The target is a putative 9-O-acetyl-N-acetylneuraminate esterase from Escherichia coli, of which the sequence used here may represent a single domain. Its binding site centres on a β-strand that offers backbone hydrogen bonds, flanked by helices and loops bearing both hydrophobic and polar side chains.

Target sequence: MGKPLYQDLISRTKAALQKNPKNVLLAVCWMQGEFDMSAATHVQQPALFTAMLAQFRADLSVFNAQCHGGSAADVPWVCGDTTYYWKNTYATQYDTVYGGYKNRESEGVILCPS

Starting minibinder, 77 residues: SRRLFLRRLRNALNSLVRRAKRQLPEEVADGKVIVVVLVKSEEESEELEELEEEIRRVIREVAEAHGVAPAVVEVRN

This is the structural model for those sequences.
Amino acid sequence: MGKPLYQDLISRTKAALQKNPKNVLLAVCWMQGEFDMSAATHVQQPALFTAMLAQFRADLSVFNAQCHGGSAADVPWVCGDTTYYWKNTYATQYDTVYGGYKNRESEGVILCPS
Amino acid sequence: SRRLFLRRLRNALNSLVRRAKRQLPEEVADGKVIVVVLVKSEEESEELEELEEEIRRVIREVAEAHGVAPAVVEVRN
């Protein structure tokens, strides 16, 4: 997750909530992981994702009244699994990157298979 | 499979909207906008573009079924 992507993510999310105080942030659908699997830095991706998750929730806490559950921390991240091509071509890297989305339901992270 | 993913997404979103109505009933019951942030894949393939469009459709259908307006905030690398 590069800083330009995060800045776009957080600024667009805030703009949507600022547009109308009645707007409610329900969920984040996270469809990223493929380029991370192909990168030499894929081993670092789970920690970077976890740090970004925490940063997003901290940065949105001013909007907690507009978040599902009353807190940005209660807004789930629904992560999309990847395709057969990526799982087959980058099996070890898949286990690393997409393994970082698994078994984190208590943290509000859900990996949905495809 | 793609169909299993979309079904699970629909079920999760339905559950979340029901919880939102219980926890923030005045905000949701007045036809307020539910915001879903879609962080799109960096890969540009026809398969992934079709999946993302189906995700948008699921969000819209869930919102309609619950009498709320959807807003999809899209982010791409």

In the starting design, the binder's first strand pairs with the target backbone between Val24 and Met31. Its first helix lies against target Leu26, His68, Cys112 and Pro113, and its second helix meets target Met31 and Thr83. The loop after the first strand reaches target Gln32, Glu34, Phe35 and Trp86, while the second strand rests on target Asp8, Leu9 and Arg12.

Every structure and binding outcome described here comes from computation rather than experiment. Each round modifies the running best, initially the starting design.

## Round 1: V17A+S41I

Binder Val17 grazes target Leu26, and Ser41, in the binder's loop, hydrogen-bonds to target Glu34. With V17A+S41I, the binder is predicted to bind far more weakly than the running best. No reliable pose emerges. Isoleucine lacks the hydroxyl that suits a carboxylate partner, a plausible cause, although V17A may contribute.

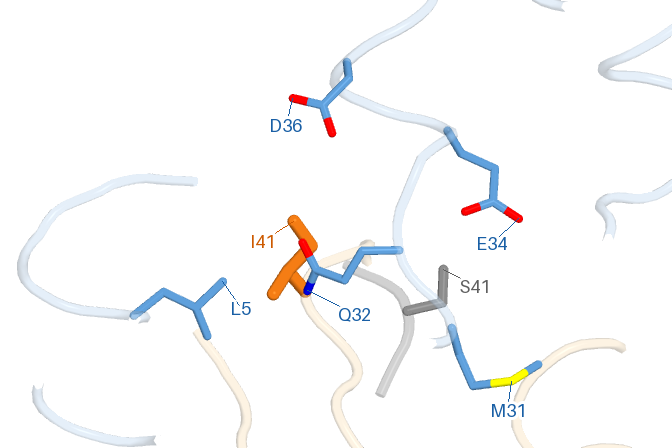
S41I near target Met31, Gln32 and Glu34, with the variant laid onto the earlier pose, the old side chain gray, the new one orange and target residues blue. Here and below, any dashes link polar atoms that lie close in one sampled model; the description keeps to bonds found in a majority of the models.

## Round 2: I55W+V73S

Ile55, in the binder's second helix, packs against target Met31, and second-strand Val73 against target Arg12. Modelled binding after I55W+V73S moves downward. The tryptophan reaches target Cys29, Met31 and Gly80, but the serine only brushes target Arg12 and Ala16. Lost packing on the arginine may outweigh the added contacts, or the indole may be too bulky.

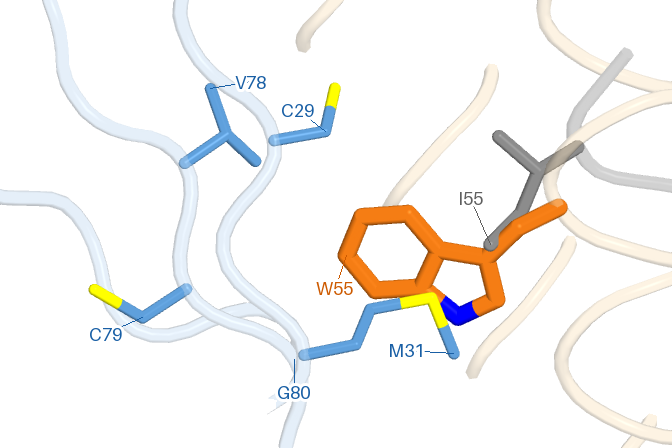
I55W beside target Cys29, Met31 and Gly80.

## Round 3: V33M+I55L

Binder Val33 rests on target Asn23 and pairs with the backbone of target Val24, while binder Ile55 meets target Met31. As a result of V33M+I55L, predicted affinity is lost. Methionine preserves the valine's contacts, whereas leucine scarcely reaches target Met31. Looser packing there, or methionine's lower strand propensity, could be responsible.

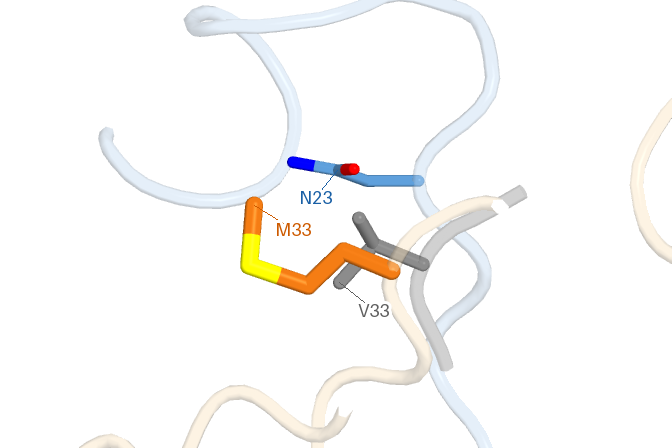
V33M beside target Asn23.

## Round 4: I34K+V37A+K40R+E42Q

In the binder's first strand, Ile34 skims target Val24 and Leu26, and Val37 packs against target Thr13 and Val28. In its loop, Lys40 hydrogen-bonds through its backbone to target Gln32, and Glu42 contacts target Gln32 and Phe35. The computed outcome is a large loss of binding, with no dependable pose. Shrinking the valine and placing a charge beside hydrophobic residues could both undermine strand pairing.

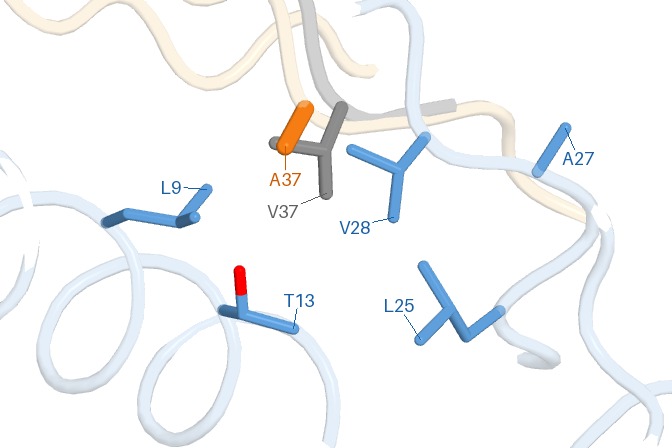
V37A among target Leu9, Thr13 and Val28.

## Round 5: F5G+V37A+V39I+E47S

Phe5, in the binder's first helix, covers target Met31, Gly80, Cys112 and Pro113. Binder Val37 meets target Thr13 and Val28, binder Val39 target Trp30 and Gln32, and binder Glu47 target Thr83. Prediction places this variant far below the running best, and its position on the target is uncertain. Removing both the aromatic ring and a valine's branches probably strips away important packing, though neither change is isolated.

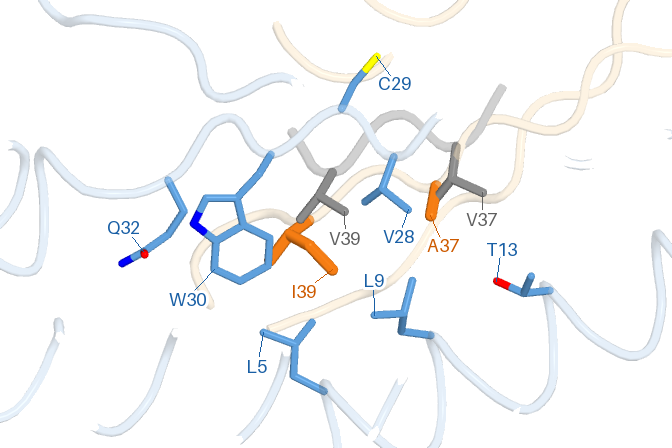
V37A+V39I near target Thr13, Val28, Trp30 and Gln32.

## Round 6: V28P+V36M+V39N+N77H

Binder Val36 lies on target Leu26, and binder Val39 on target Trp30 and Gln32. In the binder's loops, Val28 has no consistent partner and Asn77 grazes target Leu5 and Gln32. Predicted binding worsens sharply, leaving no trustworthy pose. Asparagine is probably a poor substitute for a hydrophobic strand residue, and proline may distort the preceding loop.

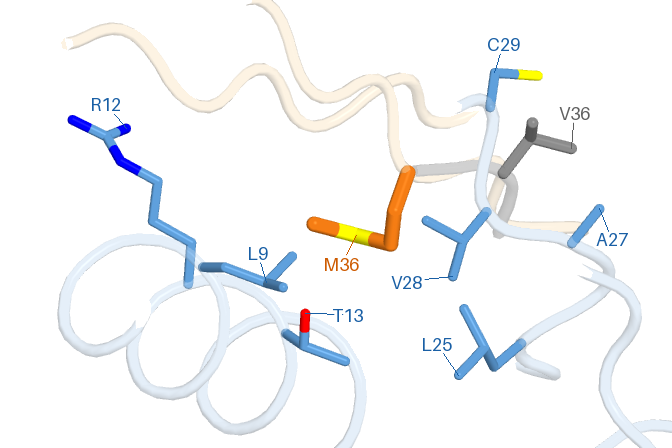
V36M with target Leu9, Thr13, Ala27 and Val28.

## Round 7: L16A+R19Y

In the binder's first helix, Leu16 contacts target Leu26, His68 and Pro76, and Arg19 leans on target His68. The L16A+R19Y binder is expected to bind more weakly than the running best. The pose shifts, bringing the alanine to target Val78 and the tyrosine to target Pro76 and Ile110, while binder Phe5 leaves target Gly80 and Cys112. The original pair may help hold the helix in place.

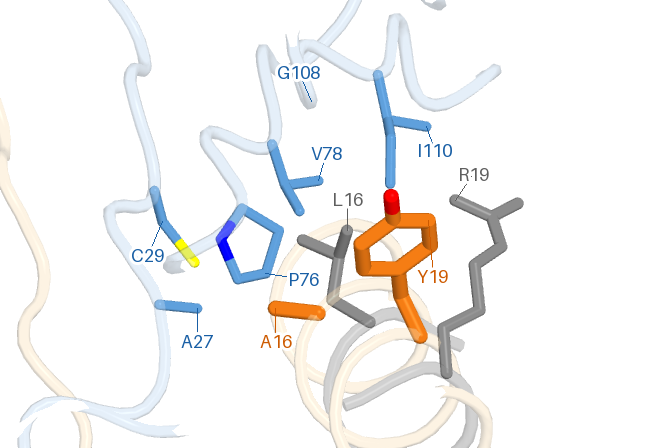
L16A+R19Y near target Pro76, Val78 and Ile110, with the old binder laid onto the new pose.

## Round 8: L13V+Q23L+L48Y+L51F

These binder helix residues make only glancing contacts: Leu13 with target Leu26 and Ala27, Gln23 with target His68 and Gly69, Leu48 with target Glu34 and Thr83, and Leu51 with target Met31. Modelled binding moves steeply downward. Of the replacements, only Leu23 still brushes the target, and binder Ser41 loses its hydrogen bond to target Glu34. The damage may be indirect, through altered packing within the binder.

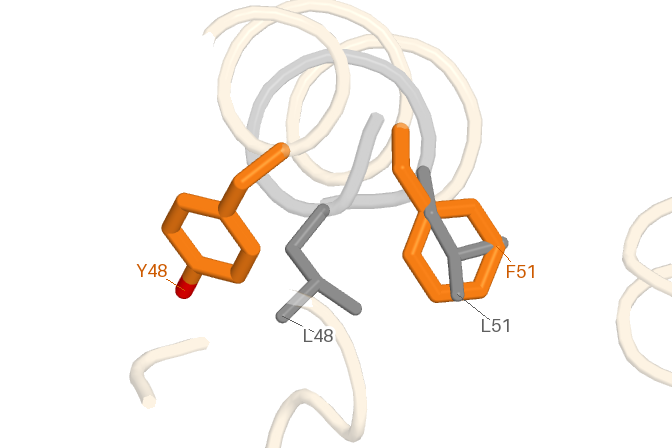
L48Y+L51F, with the old binder laid onto the new pose and no target residue close enough to draw.

## Round 9: L24A+V33Y+L38Y+E47D

Binder Leu24 grazes target Cys67, and binder Leu38 target Cys29 and Met31. Binder Val33 engages target Asn23 and Val24, and binder Glu47 target Thr83. As a result of these changes, much predicted affinity is lost. The pose shifts: binder Tyr38 makes the backbone bonds to target Cys29 and Met31 previously made by binder Val39, binder Tyr33 moves to target Leu26, and the aspartate has no stable partner. The strand appears to have slipped into a less favorable register.

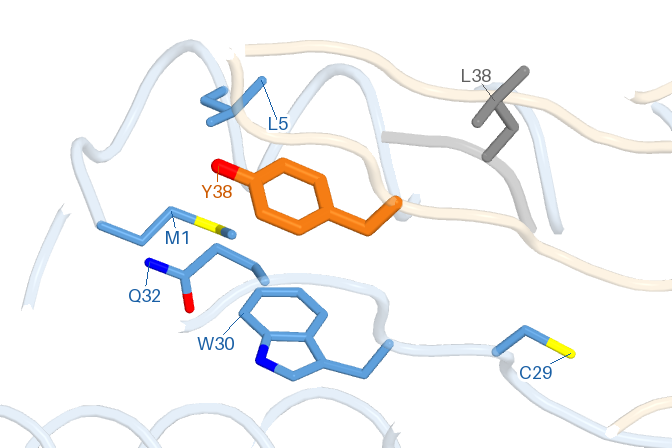
L38Y near target Leu5, Trp30 and Gln32, with the old binder laid onto the new pose.

## Round 10: L4R+E42K

Leu4, in the binder's first helix, packs against target Pro113, and binder Glu42 against target Gln32 and Phe35. The predicted outcome of L4R+E42K is a gain in binding, and this variant becomes the running best. The arginine only skims target Pro113, while the lysine keeps the glutamate's partners. Binder Ile34 gains packing on target Leu26, and binder Glu43 on target Glu34. Lysine may ease repulsion near that acidic target residue, but its effect is not separated from that of L4R.

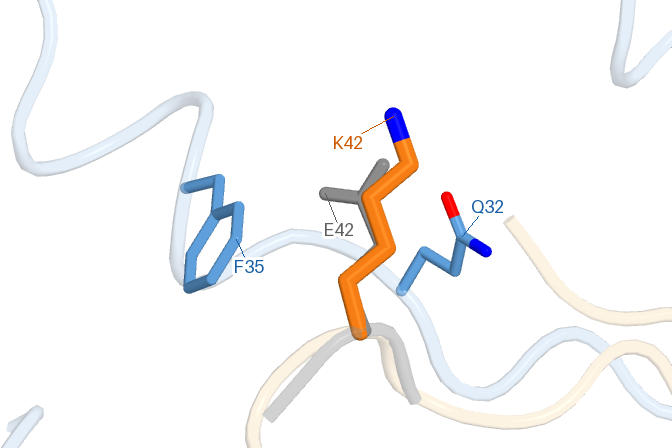
E42K beside target Gln32 and Phe35.

## Round 11: S1Y+V33Q+V37M+V75Q

Binder Ser1 brushes target Ser114. On the binder's strands, Val33 meets target Asn23, Val37 target Thr13 and Val28, and Val75 target Asp8, Leu9 and Arg12. The model places this variant far below the running best. Yet strand pairing persists, the tyrosine reaches target Thr83, the methionine adds target Leu9 and Arg12, and both glutamines gain hydrogen bonds. The contacts do not explain the loss; replacing the strand-favoring valines may destabilize the binder.

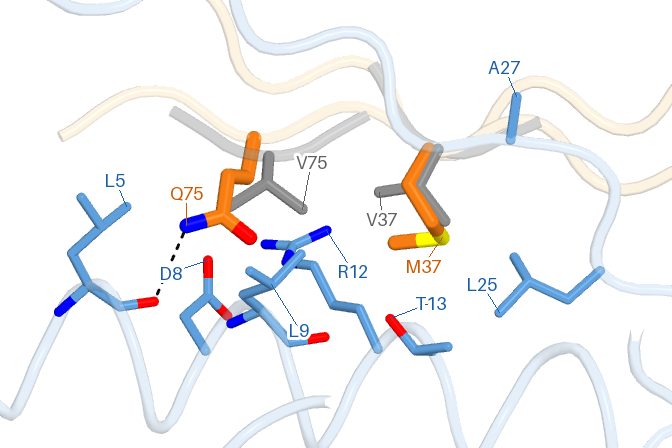
V37M+V75Q near target Leu5, Leu9, Arg12 and Thr13.

## Round 12: I34T+E47K

Binder Ile34 packs against target Leu26, and Glu47, in the binder's second helix, against target Thr83. Computed binding with I34T+E47K worsens greatly, and no credible pose results. Threonine offers the leucine less hydrophobic surface, and lysine reverses the charge beside target Thr83, so either could matter.

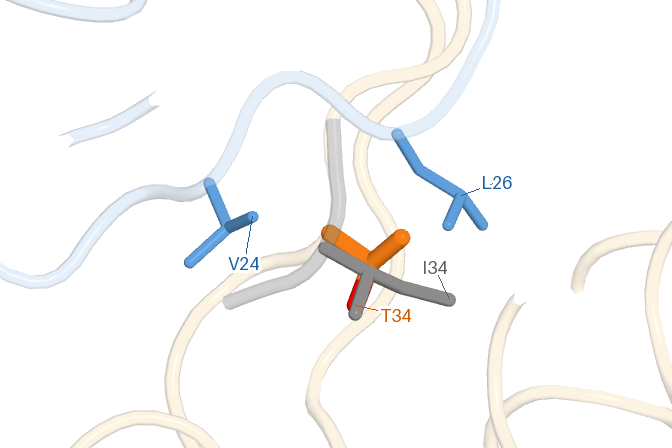
I34T beside target Val24 and Leu26.

## Round 13: K42E+R76M

Binder Lys42 lies against target Gln32 and Phe35, while binder Arg76 grazes target Leu5 and Asp8. The K42E+R76M binder is predicted to bind far more weakly than the running best. The restored glutamate hardly reaches its partners, binder Ser41 and Glu43 lose their contacts with target Glu34, and the methionine remains peripheral. Together with round 10, this suggests a preference for lysine at binder position 42, although R76M also removes a positive charge.

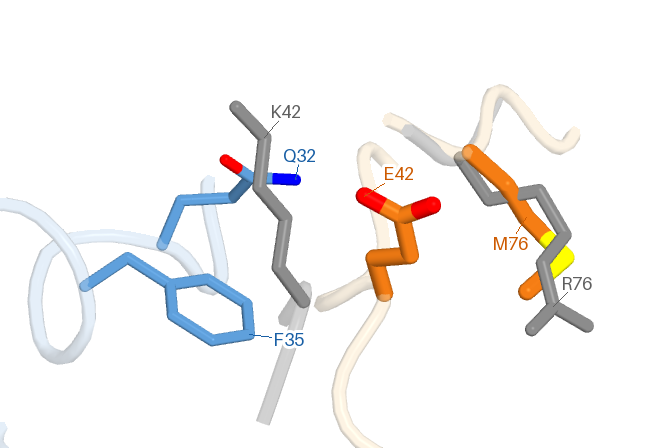
K42E+R76M, shown with target Gln32 and Phe35.

## Round 14: V36E+E52N

First-strand Val36 of the binder sits on target Leu26, and second-helix Glu52 skims target Met31. Per the model, binding after V36E+E52N falls a long way. In a shifted pose, binder Glu36 hydrogen-bonds to target Thr13 and pairs with target Ala27 and Cys29, formerly the role of binder Val37. The asparagine has no lasting contact. A carboxylate probably suits target Leu26 so poorly that the strand changes register.

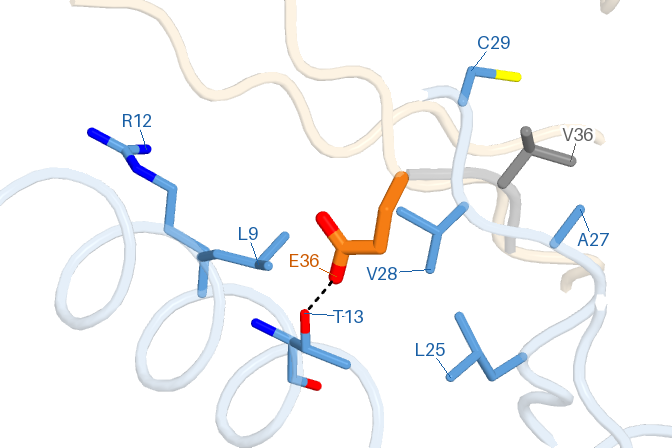
V36E among target Leu9, Thr13, Ala27 and Cys29.

## Round 15: I34V+E47V+E52D+I55L

Binder Ile34 contacts target Leu26. In the binder's second helix, Glu47 meets target Thr83, while Ile55 and, marginally, Glu52 meet target Met31. These changes cost a great deal of predicted affinity. Binder Val34 retains its partner, but all the altered helix positions disengage, and the bond from binder Ser41 to target Glu34 disappears. The helix and adjoining loop seem to loosen together.

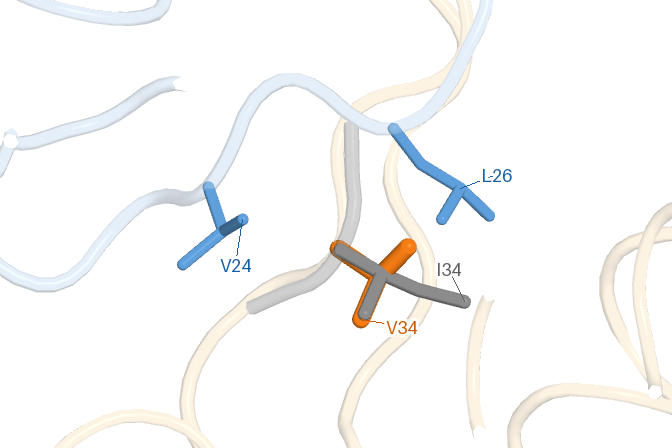
I34V beside target Val24 and Leu26.

## Round 16: R8S+L24M+V36I+V75I

Binder Arg8 rests on target Cys112, and binder Leu24 has no consistent partner. On the binder's strands, Val36 meets target Leu26, and Val75 target Asp8, Leu9 and Arg12. The computed outcome is a gain in binding, and all four changes join the running best. The serine and both isoleucines keep their predecessors' partners, the methionine adds packing on target Val24 and Cys67, and binder Arg19 gains a hydrogen bond to target His68. The new loop contact may help, as may isoleucine's extra bulk with β-branching preserved, but no single change can be credited.

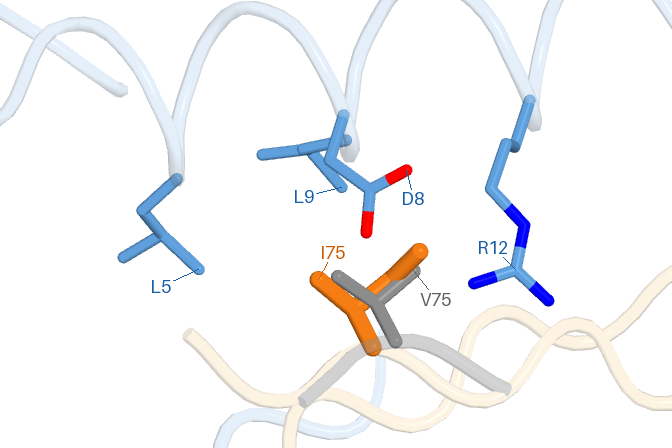
V75I against target Leu5, Asp8, Leu9 and Arg12.

## Round 17: L13I+A20E

In the binder's first helix, Leu13 grazes target Cys29 and Ala20 packs against target His68. Prediction puts L13I+A20E below the running best. The isoleucine brushes target Leu26, and the glutamate hydrogen-bonds to target His68 and contacts target Val24, which binder Met24 relinquishes. Exchanging methionine for a charged neighbor at this valine may cost more than the hydrogen bond returns.

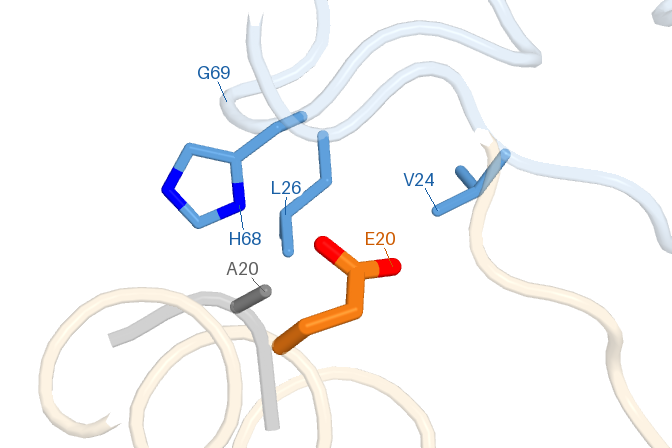
A20E near target Val24, Leu26 and His68.

## Round 18: L9M+E74D

Leu9, in the binder's first helix, touches target Cys112, and the backbone of second-strand Glu74 hydrogen-bonds to target Arg12. Predicted binding with L9M+E74D improves, and both changes are carried forward. Each new residue keeps the same interaction, while binder Leu16 loses its packing on target Leu26, so the contacts leave the gain unexplained. The flexible methionine may simply fit better.

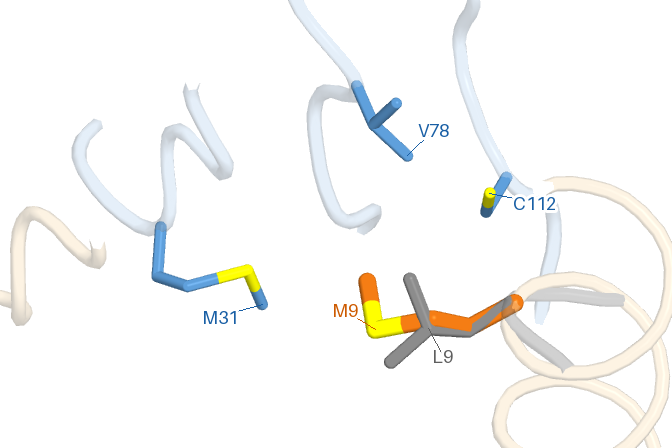
L9M near target Met31, Val78 and Cys112.

## Round 19: E27D+K40V

In the binder's loops, Glu27 lies against target Val24, and the Lys40 backbone hydrogen-bonds to target Gln32. The E27D+K40V binder is expected to bind far more weakly than the running best. Both interactions vanish, leaving the aspartate just within reach of target Lys22 and the valine of target Met31. Binder Met24 also leaves target Cys67. The shorter acid and the branched valine may reshape the loops at either end of the paired strand.

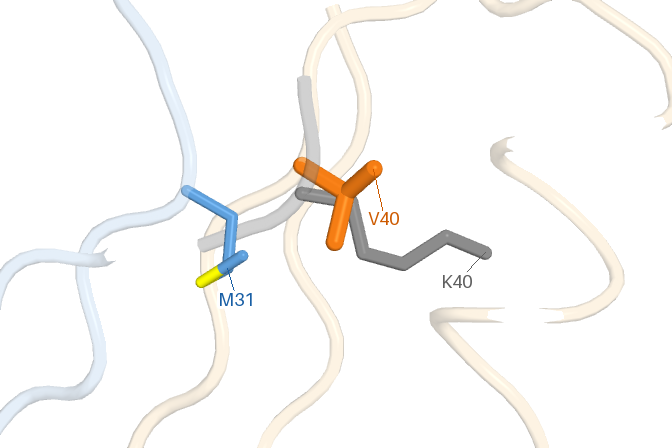
K40V beside target Met31.

## The resulting design

The overall best is the design from round 18: SRRRFLRSMRNALNSLVRRAKRQMPEEVADGKVIVIVLVKSKEESEELEELEEEIRRVIREVAEAHGVAPAVVDIRN

It carries L4R+R8S+L9M+L24M+V36I+E42K+E74D+V75I and is predicted to bind far better than the starting design, with a confidently modelled interface.

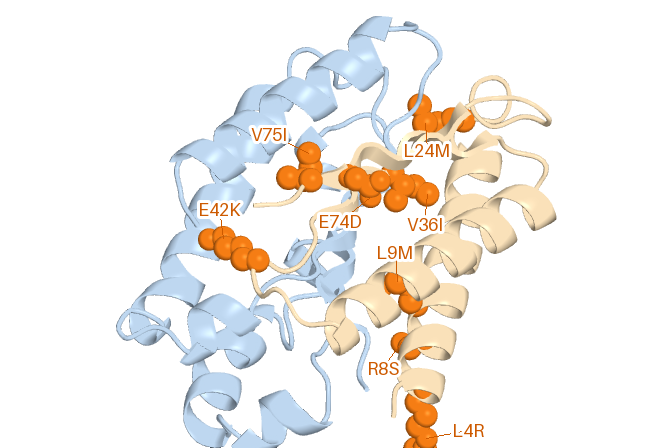
The whole final complex, with the target pale blue, the binder pale orange and side chains that differ from the start as orange spheres.

The predictions favor a binder whose first strand pairs, in its original register, with the target backbone from Val24 to Met31. Hydrophobic, β-branched side chains suit this strand: valine at binder positions 33, 35, 37 and 39, and isoleucine at 34 and 36, facing target Leu26. Binder Val73 and Ile75 bring the same chemistry to the target helix around Arg12.

Around these strands, the favored binder has an aromatic Phe5 and a flexible Met9 at target Cys112, Leu16, Arg19 and a small Ala20 at target His68, and Met24 reaching target Val24 and Cys67. Its polar contacts come from Lys40 and Lys42 at target Gln32, Ser41 at target Glu34, and Glu47 at target Thr83, with binder Ile55 supplying packing on target Met31.

Because every round combines changes, these preferences remain inferences. The predictions argue against polar, charged, very small or bulky replacements in the strands, a return to glutamate at binder position 42, and disturbance of the second helix or the loop before it. They favor modest adjustments that preserve the pose over extra contacts gained at the expense of existing packing or strand register.